The binder, a nanobody, covered a largely helical face of the acyl carrier protein from an uncultured Mailhella species, where hydrophobic side chains lay among charged and polar ones.

Target sequence: MNKEKQVYSLLSDILGKDAEYLKSHASETGLWDSLKRIELVFALEEQFEVTFSPAQIAELKTVQNILDIVGKA

Starting nanobody: QVQLVESGGGSVQAGGSLRLSCAASGYTPGINMMAWFRQAPGKGDERVAVIVVFDGRTNYADSVKGRFTISQDNAKNTVYLQMNSLKPEDTALYYCASLILDDEYGDSYNWGQGTQVTVSS

In silico complex, binder last:
């Protein structure tokens, strides 16, 4: 499974929204609050074996932000 | 604004222990996460440990698991890094970071200036 598909699967599990909804809303903010963002940080770090800097955590506001960061790791 | 001051660095022999402290001041009630990073000469930054302030959840870099422990004392607005079984590879500038994630007022993060840890063989 490529990183993009893995990201959508993870987000779908954590947020309770299907992957097609998340794809159509990939540039939207507000899909998660700050507490959910912390959950996403820990889940993404475990799944992709990466470590986010404070600046990167601050950028985790949209699905596209996650895709951009994970794709570069 | 949050201000961070690290202390506790120094020189030790391999196998030794040190305890670092990071004291936070300023707008500390908004801090969601605190972390320790290190920068060794010629290397990029490595996040060593992180703690979620409100629930105490932690995570560690694989290179330090089982040897380092992050903890907090919320009454003192301070986080600690207990470093045991130190190796020469642990030699680095250690600095802490604070992260505020605010849905209404925006996010911010702050860095301390760091404290040097040197581990000799």
């Amino acid at each position: 499974m490529n990183k993009e598909k893995q990201v959508y699967s993870l987000l779908s599990d954590i947020l309770g929204k299907d992957a097609e909804y998340l794809k159509s809303h990939a540039s939207e903010t507000g899909l998660w609050d700050s507490l959910k963002r912390i959950e996403l940080v820990f889940a993404l770090e475990e799944q992709f074996e990466v470590t986010f800097s404070p600046a990167q955590i601050a950028e985790l506001k949209t699905v596209q932000n996650i895709l951009d960061i994970v794709g570069k790791a | 604004q949050v201000q961070l001051v690290e202390s506790g660095g120094g020189s030790v022999q391999a196998g030794g222990s040190l305890r670092l402290s990071c004291a936070a001041s300023g707008y500390t009630p908004g801090i969601n996460m605190m972390a320790w990073f290190r920068q060794a000469p010629g290397k990029g930054d490595e996040r060593v440990a992180v703690i979620v302030v409100f629930d105490g959840r932690t995570n560690y870099a694989d290179s330090v698991k089982g040897r380092f422990t992050i903890s907090q004392d919320n009454a003192k607005n301070t986080v600690y890094l207990q470093m045991n079984s130190l190796k020469p590879e642990d030699t680095a500038l250690y600095y802490c970071a604070s992260l505020i994630l605010d849905d209404e007022y925006g996010d911010s993060y702050n860095w301390g200036q760091g404290t040097q840890v040197t581990v000799s063989s």

Structures were computed, and every binding outcome came from evaluating those models rather than from measurement. Numbering ran sequentially along each chain, not by an antibody scheme. All changes were made in the binder, on the best design so far, called the working design.

The first candidate changed V to M at position 52 and Y to F at 109. V52, in CDR2, had packed on target I38 and F42, and Y109, in CDR3, on target P54 and A55. With both changes in the sequence, predicted affinity was lower. No reliable pose emerged, leaving the cause open.

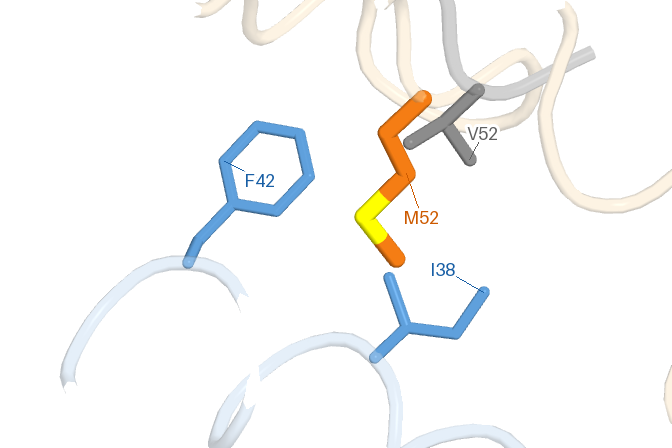
V to M at position 52 near target I38 and F42, with the old side chain gray, the new one orange and target residues blue. Each close-up shows one of several predicted models, with close polar atoms joined by dashes; the description keeps to bonds found in a majority of the models.

Next came R to I at position 57 (CDR2) and L to K at 99 (CDR3), where the old residues had touched target F42 and I57, respectively. The predicted effect was that binding became much weaker. The pose was uncertain, but lysine may have put a charge against hydrophobic surface.

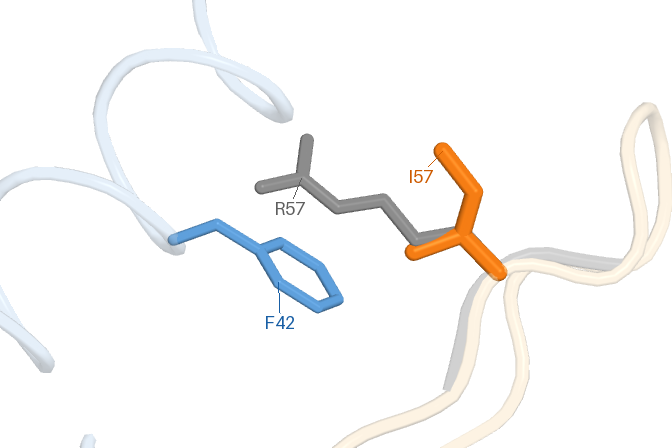
R to I at position 57 near target F42, laid onto the earlier design's pose.

Another candidate changed D to V at position 107 and Y to D at 109. D107, in CDR3, had formed salt bridges with target R37 and K61 and touched A58, while Y109 had covered target P54 and A55. Against the working design, it ranked lower for predicted binding. Its placement was unresolved, though aspartate seemed a poor substitute for a ring on nonpolar surface.

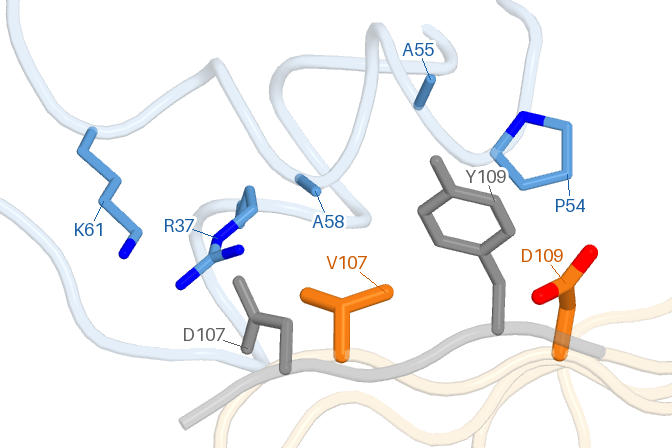
D to V at position 107 and Y to D at 109 near target R37, P54, A55, A58 and K61.

M to K at position 33 was paired with L to R at 99. M33, in CDR1, had rested on target I38 and F42, and L99 on target I57. This binder was predicted to underperform the working design. It had no dependable pose, and the cost of burying two positive charges was one possible reason.

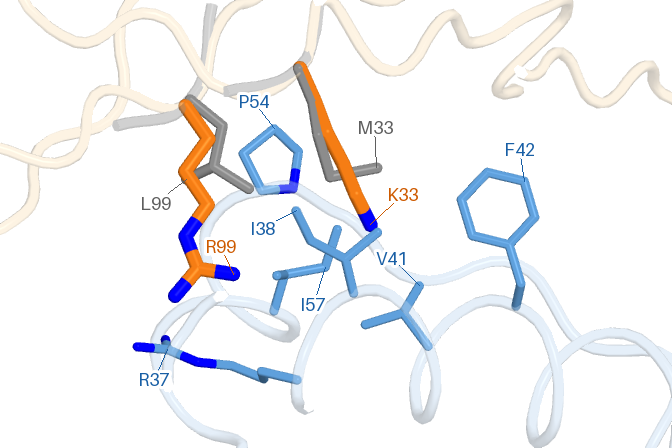
M to K at position 33 and L to R at 99 near target I38, F42 and I57, laid onto the earlier design's pose.

One candidate combined V to I at position 50, T to I at 58, N to D at 59 and L to P at 99. In CDR2, V50 and T58 had grazed target F42 and N59 had packed on it, while L99 had met target I57. Modelled binding was far weaker than in the working design. The interface was unresolved, although proline might have distorted the base of CDR3.

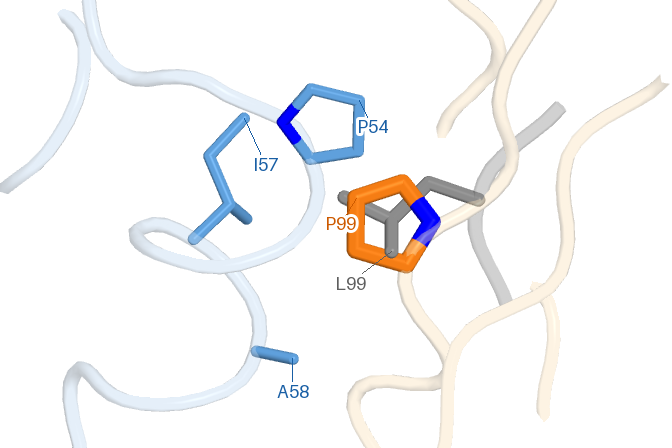
L to P at position 99 near target P54, I57 and A58.

The following candidate changed M to V at position 33, R to W at 57, T to K at 58 and N to L at 59. All the old residues had bordered target F42, with M33 also reaching target I38. The set was strongly unfavorable for predicted binding. Without a trustworthy pose, no single change could be blamed.

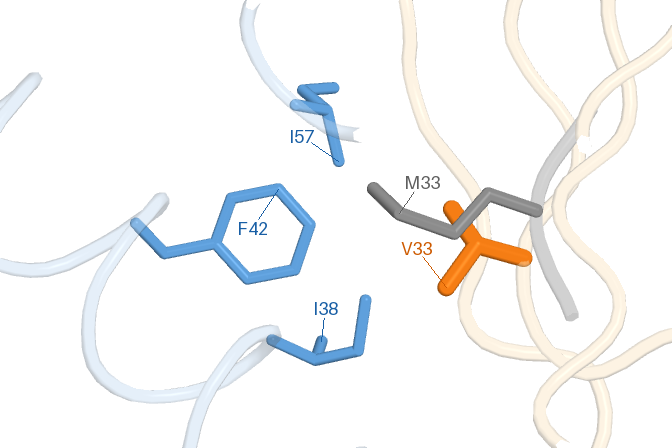
M to V at position 33 near target I38, F42 and I57.

T to L at position 58 was then joined to D to N at 107. T58 had brushed target F42, and D107 had paired with target R37 and K61. Once these were in place, computed affinity was higher, and this became the working design. L58 remained peripheral. N107 gave up the salt bridges but packed on target A58 and hydrogen bonded to its backbone. An amide can donate such a bond where a carboxylate cannot, which may have helped, though neither change was tested alone.

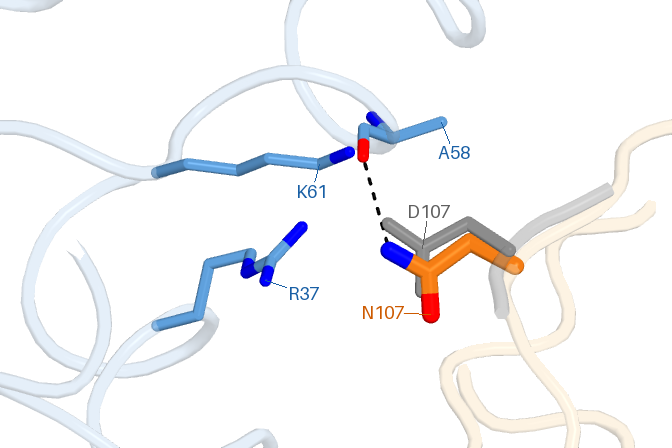
D to N at position 107 near target R37, A58 and K61.

The next changes were L to R at position 58, L to S at 101, N to S at 107 and Y to F at 109. L58 had skimmed target F42. In CDR3, L101 had packed on target R37, I38 and I57, N107 on target A58, and Y109 on target P54 and A55. Together they were predicted to weaken binding greatly. No clear pose formed, and serine at 101 may have left hydrophobic surface uncovered.

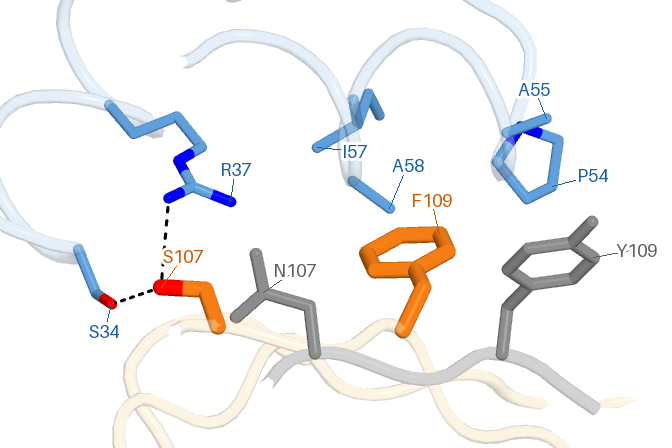
Y to F at position 109 and N to S at 107 near target P54, A55 and A58.

L to M at position 101 came with D to N at 103. L101 had lain against target R37, I38 and I57. D103, also in CDR3, had hydrogen bonded to the side chain and backbone of target S34, close to the like charge of target D33. The variant ranked far below the working design for predicted binding. Its pose was unreliable, but asparagine may have been a poorer acceptor for those bonds.

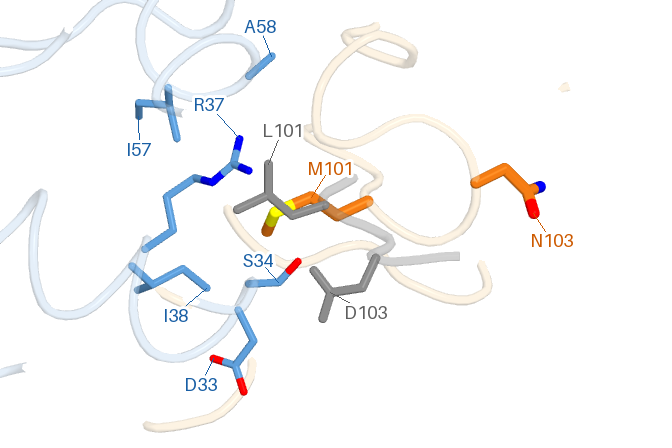
L to M at position 101 and D to N at 103 near target D33, S34, R37 and I38, laid onto the earlier design's pose.

A further candidate changed N to H at position 32, R to G at 57, L to F at 58 and L to F at 101. N32, in CDR1, had grazed target I38, R57 and L58 had bordered target F42, and L101 had touched target R37, I38 and I57. This binder was predicted to fall well short of the working design. It could not be placed with confidence, although glycine would have removed the side-chain packing at 57.

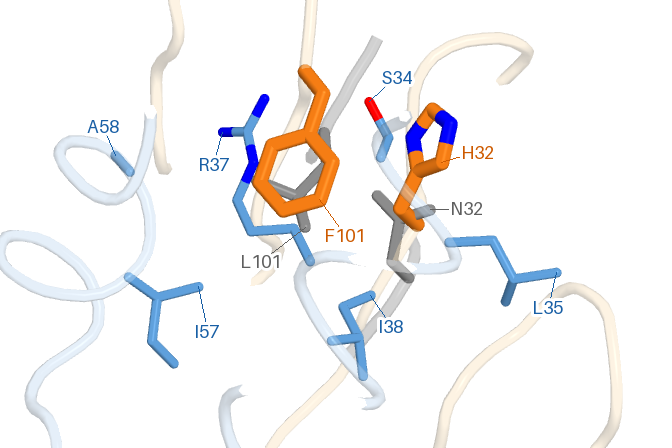
L to F at position 101 and N to H at 32 near target R37, I38 and I57.

M to P at position 33 was combined with V to L at 52, L to A at 99 and L to Q at 101. The old residues had together covered target R37, I38, F42, I57 and A58. Modelled association was much weaker than in the working design. No convincing pose resulted, perhaps because so much hydrophobic packing was disturbed at once.

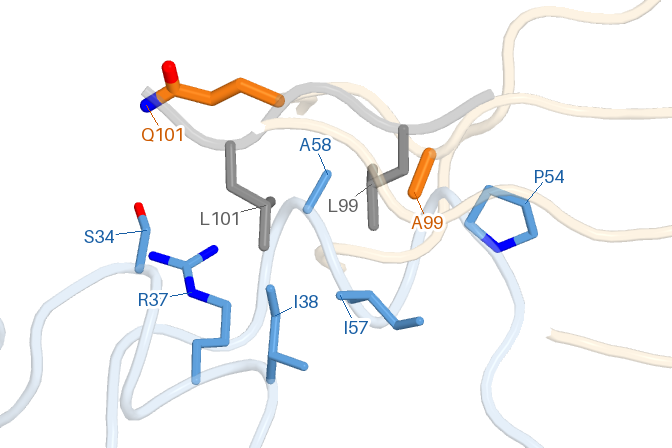
L to Q at position 101 and L to A at 99 near target R37, I38, I57 and A58, laid onto the earlier design's pose.

R to Y at position 57 replaced only the arginine lying on target F42. It was unfavorable for predicted binding. Tyrosine still packed on that ring, and binder V50 gained contact with it, so the contacts did not explain the loss.

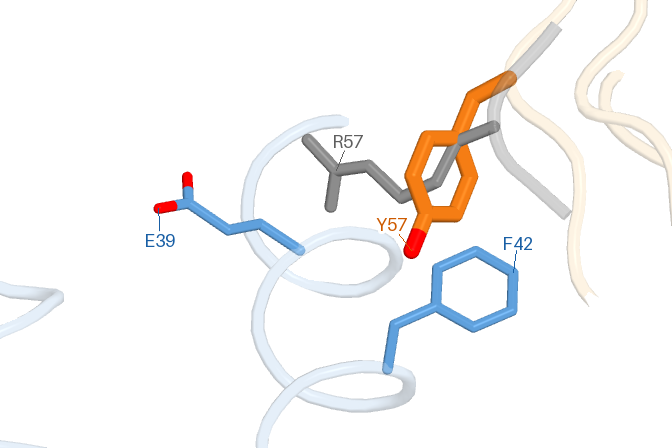
R to Y at position 57 near target E39 and F42.

L to M at position 99 accompanied N to D at 107. L99 had touched target I57 and A58, and N107 had bonded to the target A58 backbone. With both in the sequence, predicted affinity was about unchanged, and the working design was kept. M99 shifted to target P54, D107 regained the salt bridge with target R37, and binder V50 replaced M33 on target F42. Gains and losses may have cancelled.

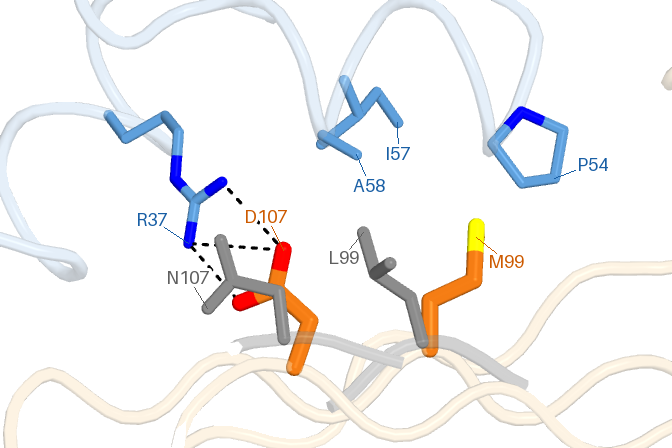
L to M at position 99 and N to D at 107 near target R37, P54, I57 and A58.

Another pair was V to I at position 50 and L to F at 101. V50 had lightly touched target F42, and L101 had packed on target R37, I38 and I57. The computed effect was that binding became far weaker. Binder I50 grazed target F42 and I57, and F101 kept the leucine's partners. Binder L99 gained target P54, while D103 lost its packing on target S34, possibly because the bulky ring displaced the loop.

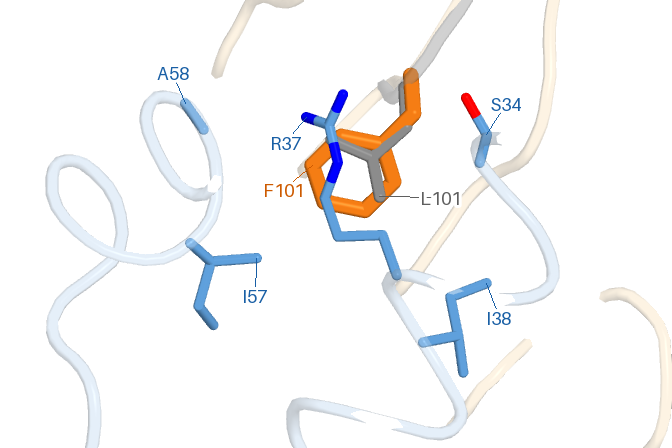
L to F at position 101 near target S34, R37, I38 and I57.

The next candidate changed N to D at position 32, L to M at 99, D to T at 103 and N to H at 107. The old residues had respectively grazed target I38, packed on target I57 and A58, bonded to target S34, and bonded to target A58. Beside the working design, it ranked much lower for predicted binding. The pose was indeterminate, and loss of the CDR3 hydrogen bonds was a plausible cause.

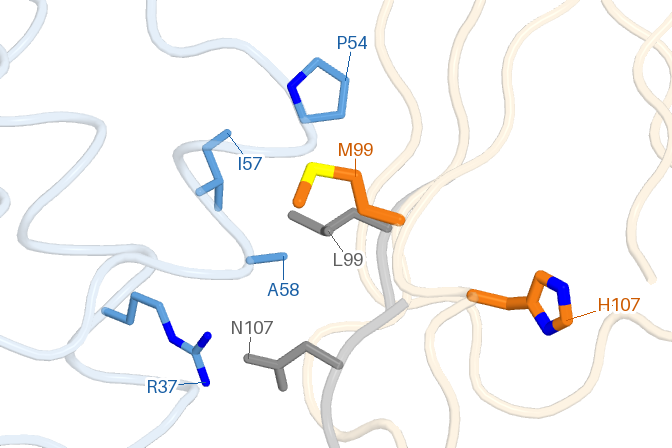
L to M at position 99 and N to H at 107 near target R37, P54, I57 and A58.

V to I at position 50, at the edge of target F42, was then made alone. This binder was predicted to outperform the working design and replaced it. Isoleucine lightly touched target F42 and I57, binder N59 gained a hydrogen bond to target E45, and L99 reached target P54. The extra carbon may have settled the neighboring residues. The result also pointed to F101 as the liability in the earlier pair.

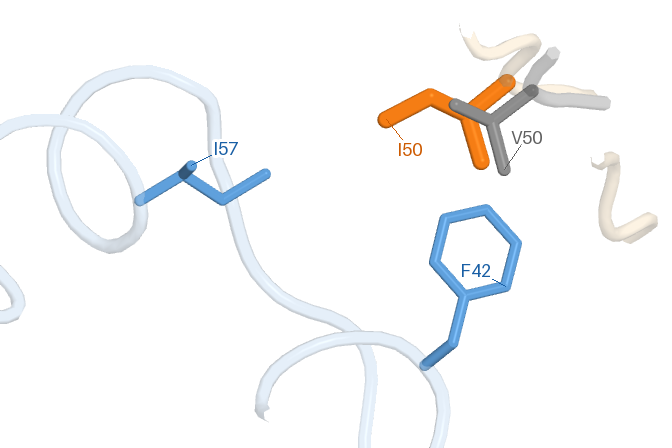
V to I at position 50 near target F42 and I57.

Another candidate combined M to L at position 33, L to T at 58, L to I at 99 and I to E at 100. M33 had packed on target I38, F42 and I57, L58 had brushed target F42, and L99 had covered target P54 and I57. I100, in CDR3, had no steady partner. Modelled binding was stronger than in the working design, and the whole set was carried forward. L33 kept only target I38, while the other new residues behaved like their predecessors. Binder L101 gained packing on target S34 but lost a backbone hydrogen bond to it and contact with target I57, and Y109 lost target A58. These shifts did not account for the improvement.

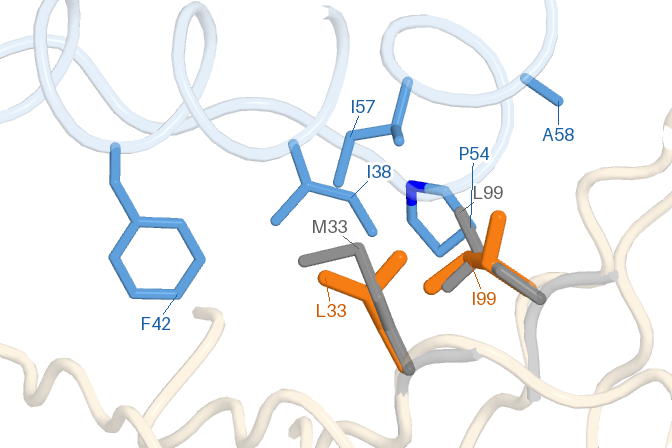
M to L at position 33 and L to I at 99 near target I38, F42, P54 and I57.

D to N at position 103 was paired with Y to Q at 109. D103 had hydrogen bonded to target S34, and Y109 had packed on target P54 and A55. The pair was strongly unfavorable for predicted binding. Q109 kept both partners, but N103 made no steady contact, and binder D102 bonded to target S34 instead. This suggested that the carboxylate at 103 had anchored the loop, although losing the ring at 109 may also have mattered.

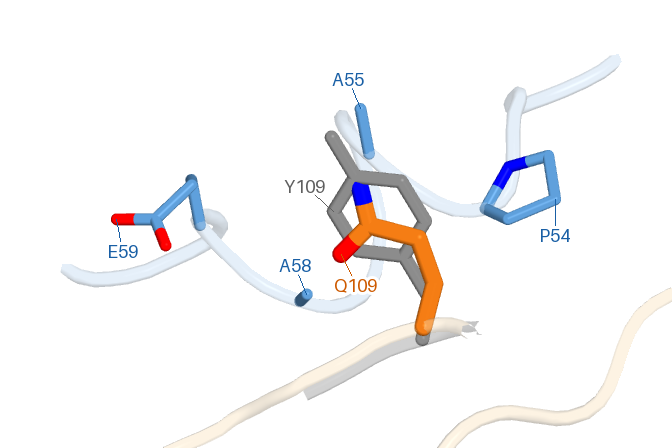
Y to Q at position 109 near target P54, A55, A58 and E59.

The best design overall differed from the start by L33, I50, I99, E100 and N107, with position 58 back at threonine. It had a confidently modelled interface and far stronger predicted binding than the start.

Final nanobody: QVQLVESGGGSVQAGGSLRLSCAASGYTPGINLMAWFRQAPGKGDERVAIIVVFDGRTNYADSVKGRFTISQDNAKNTVYLQMNSLKPEDTALYYCASIELDDEYGNSYNWGQGTQVTVSS

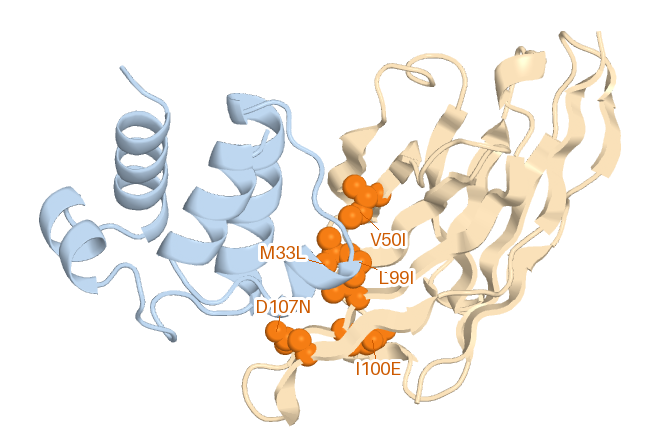
The final complex, with the target pale blue, the binder pale orange and side chains differing from the start as orange spheres.

The predictions favored medium-sized aliphatic side chains over the hydrophobic patch of target I38, F42, P54 and I57. In the binder these were leucine at 33 and 101, isoleucine at 50 and 99, and valine at 52. Around them, the models favored binder R57 on target F42, Y109 on target P54 and A55, and D103 bonded to target S34 despite the nearby negative charge. Binder N59 bonded to target E45 and N107 to the target A58 backbone, though aspartate at 107 appeared workable. In the binder framework, F37 and W111 packed on target P54 and R47 formed a salt bridge with target E45, but none was varied.

The predictions disfavored charge or proline at binder positions 33 and 99, tyrosine at 57 and phenylalanine at 101. Every candidate that replaced binder V52, R57, L101, D103 or Y109 was computed to bind less well, although most carried several changes, so the individual costs remained uncertain.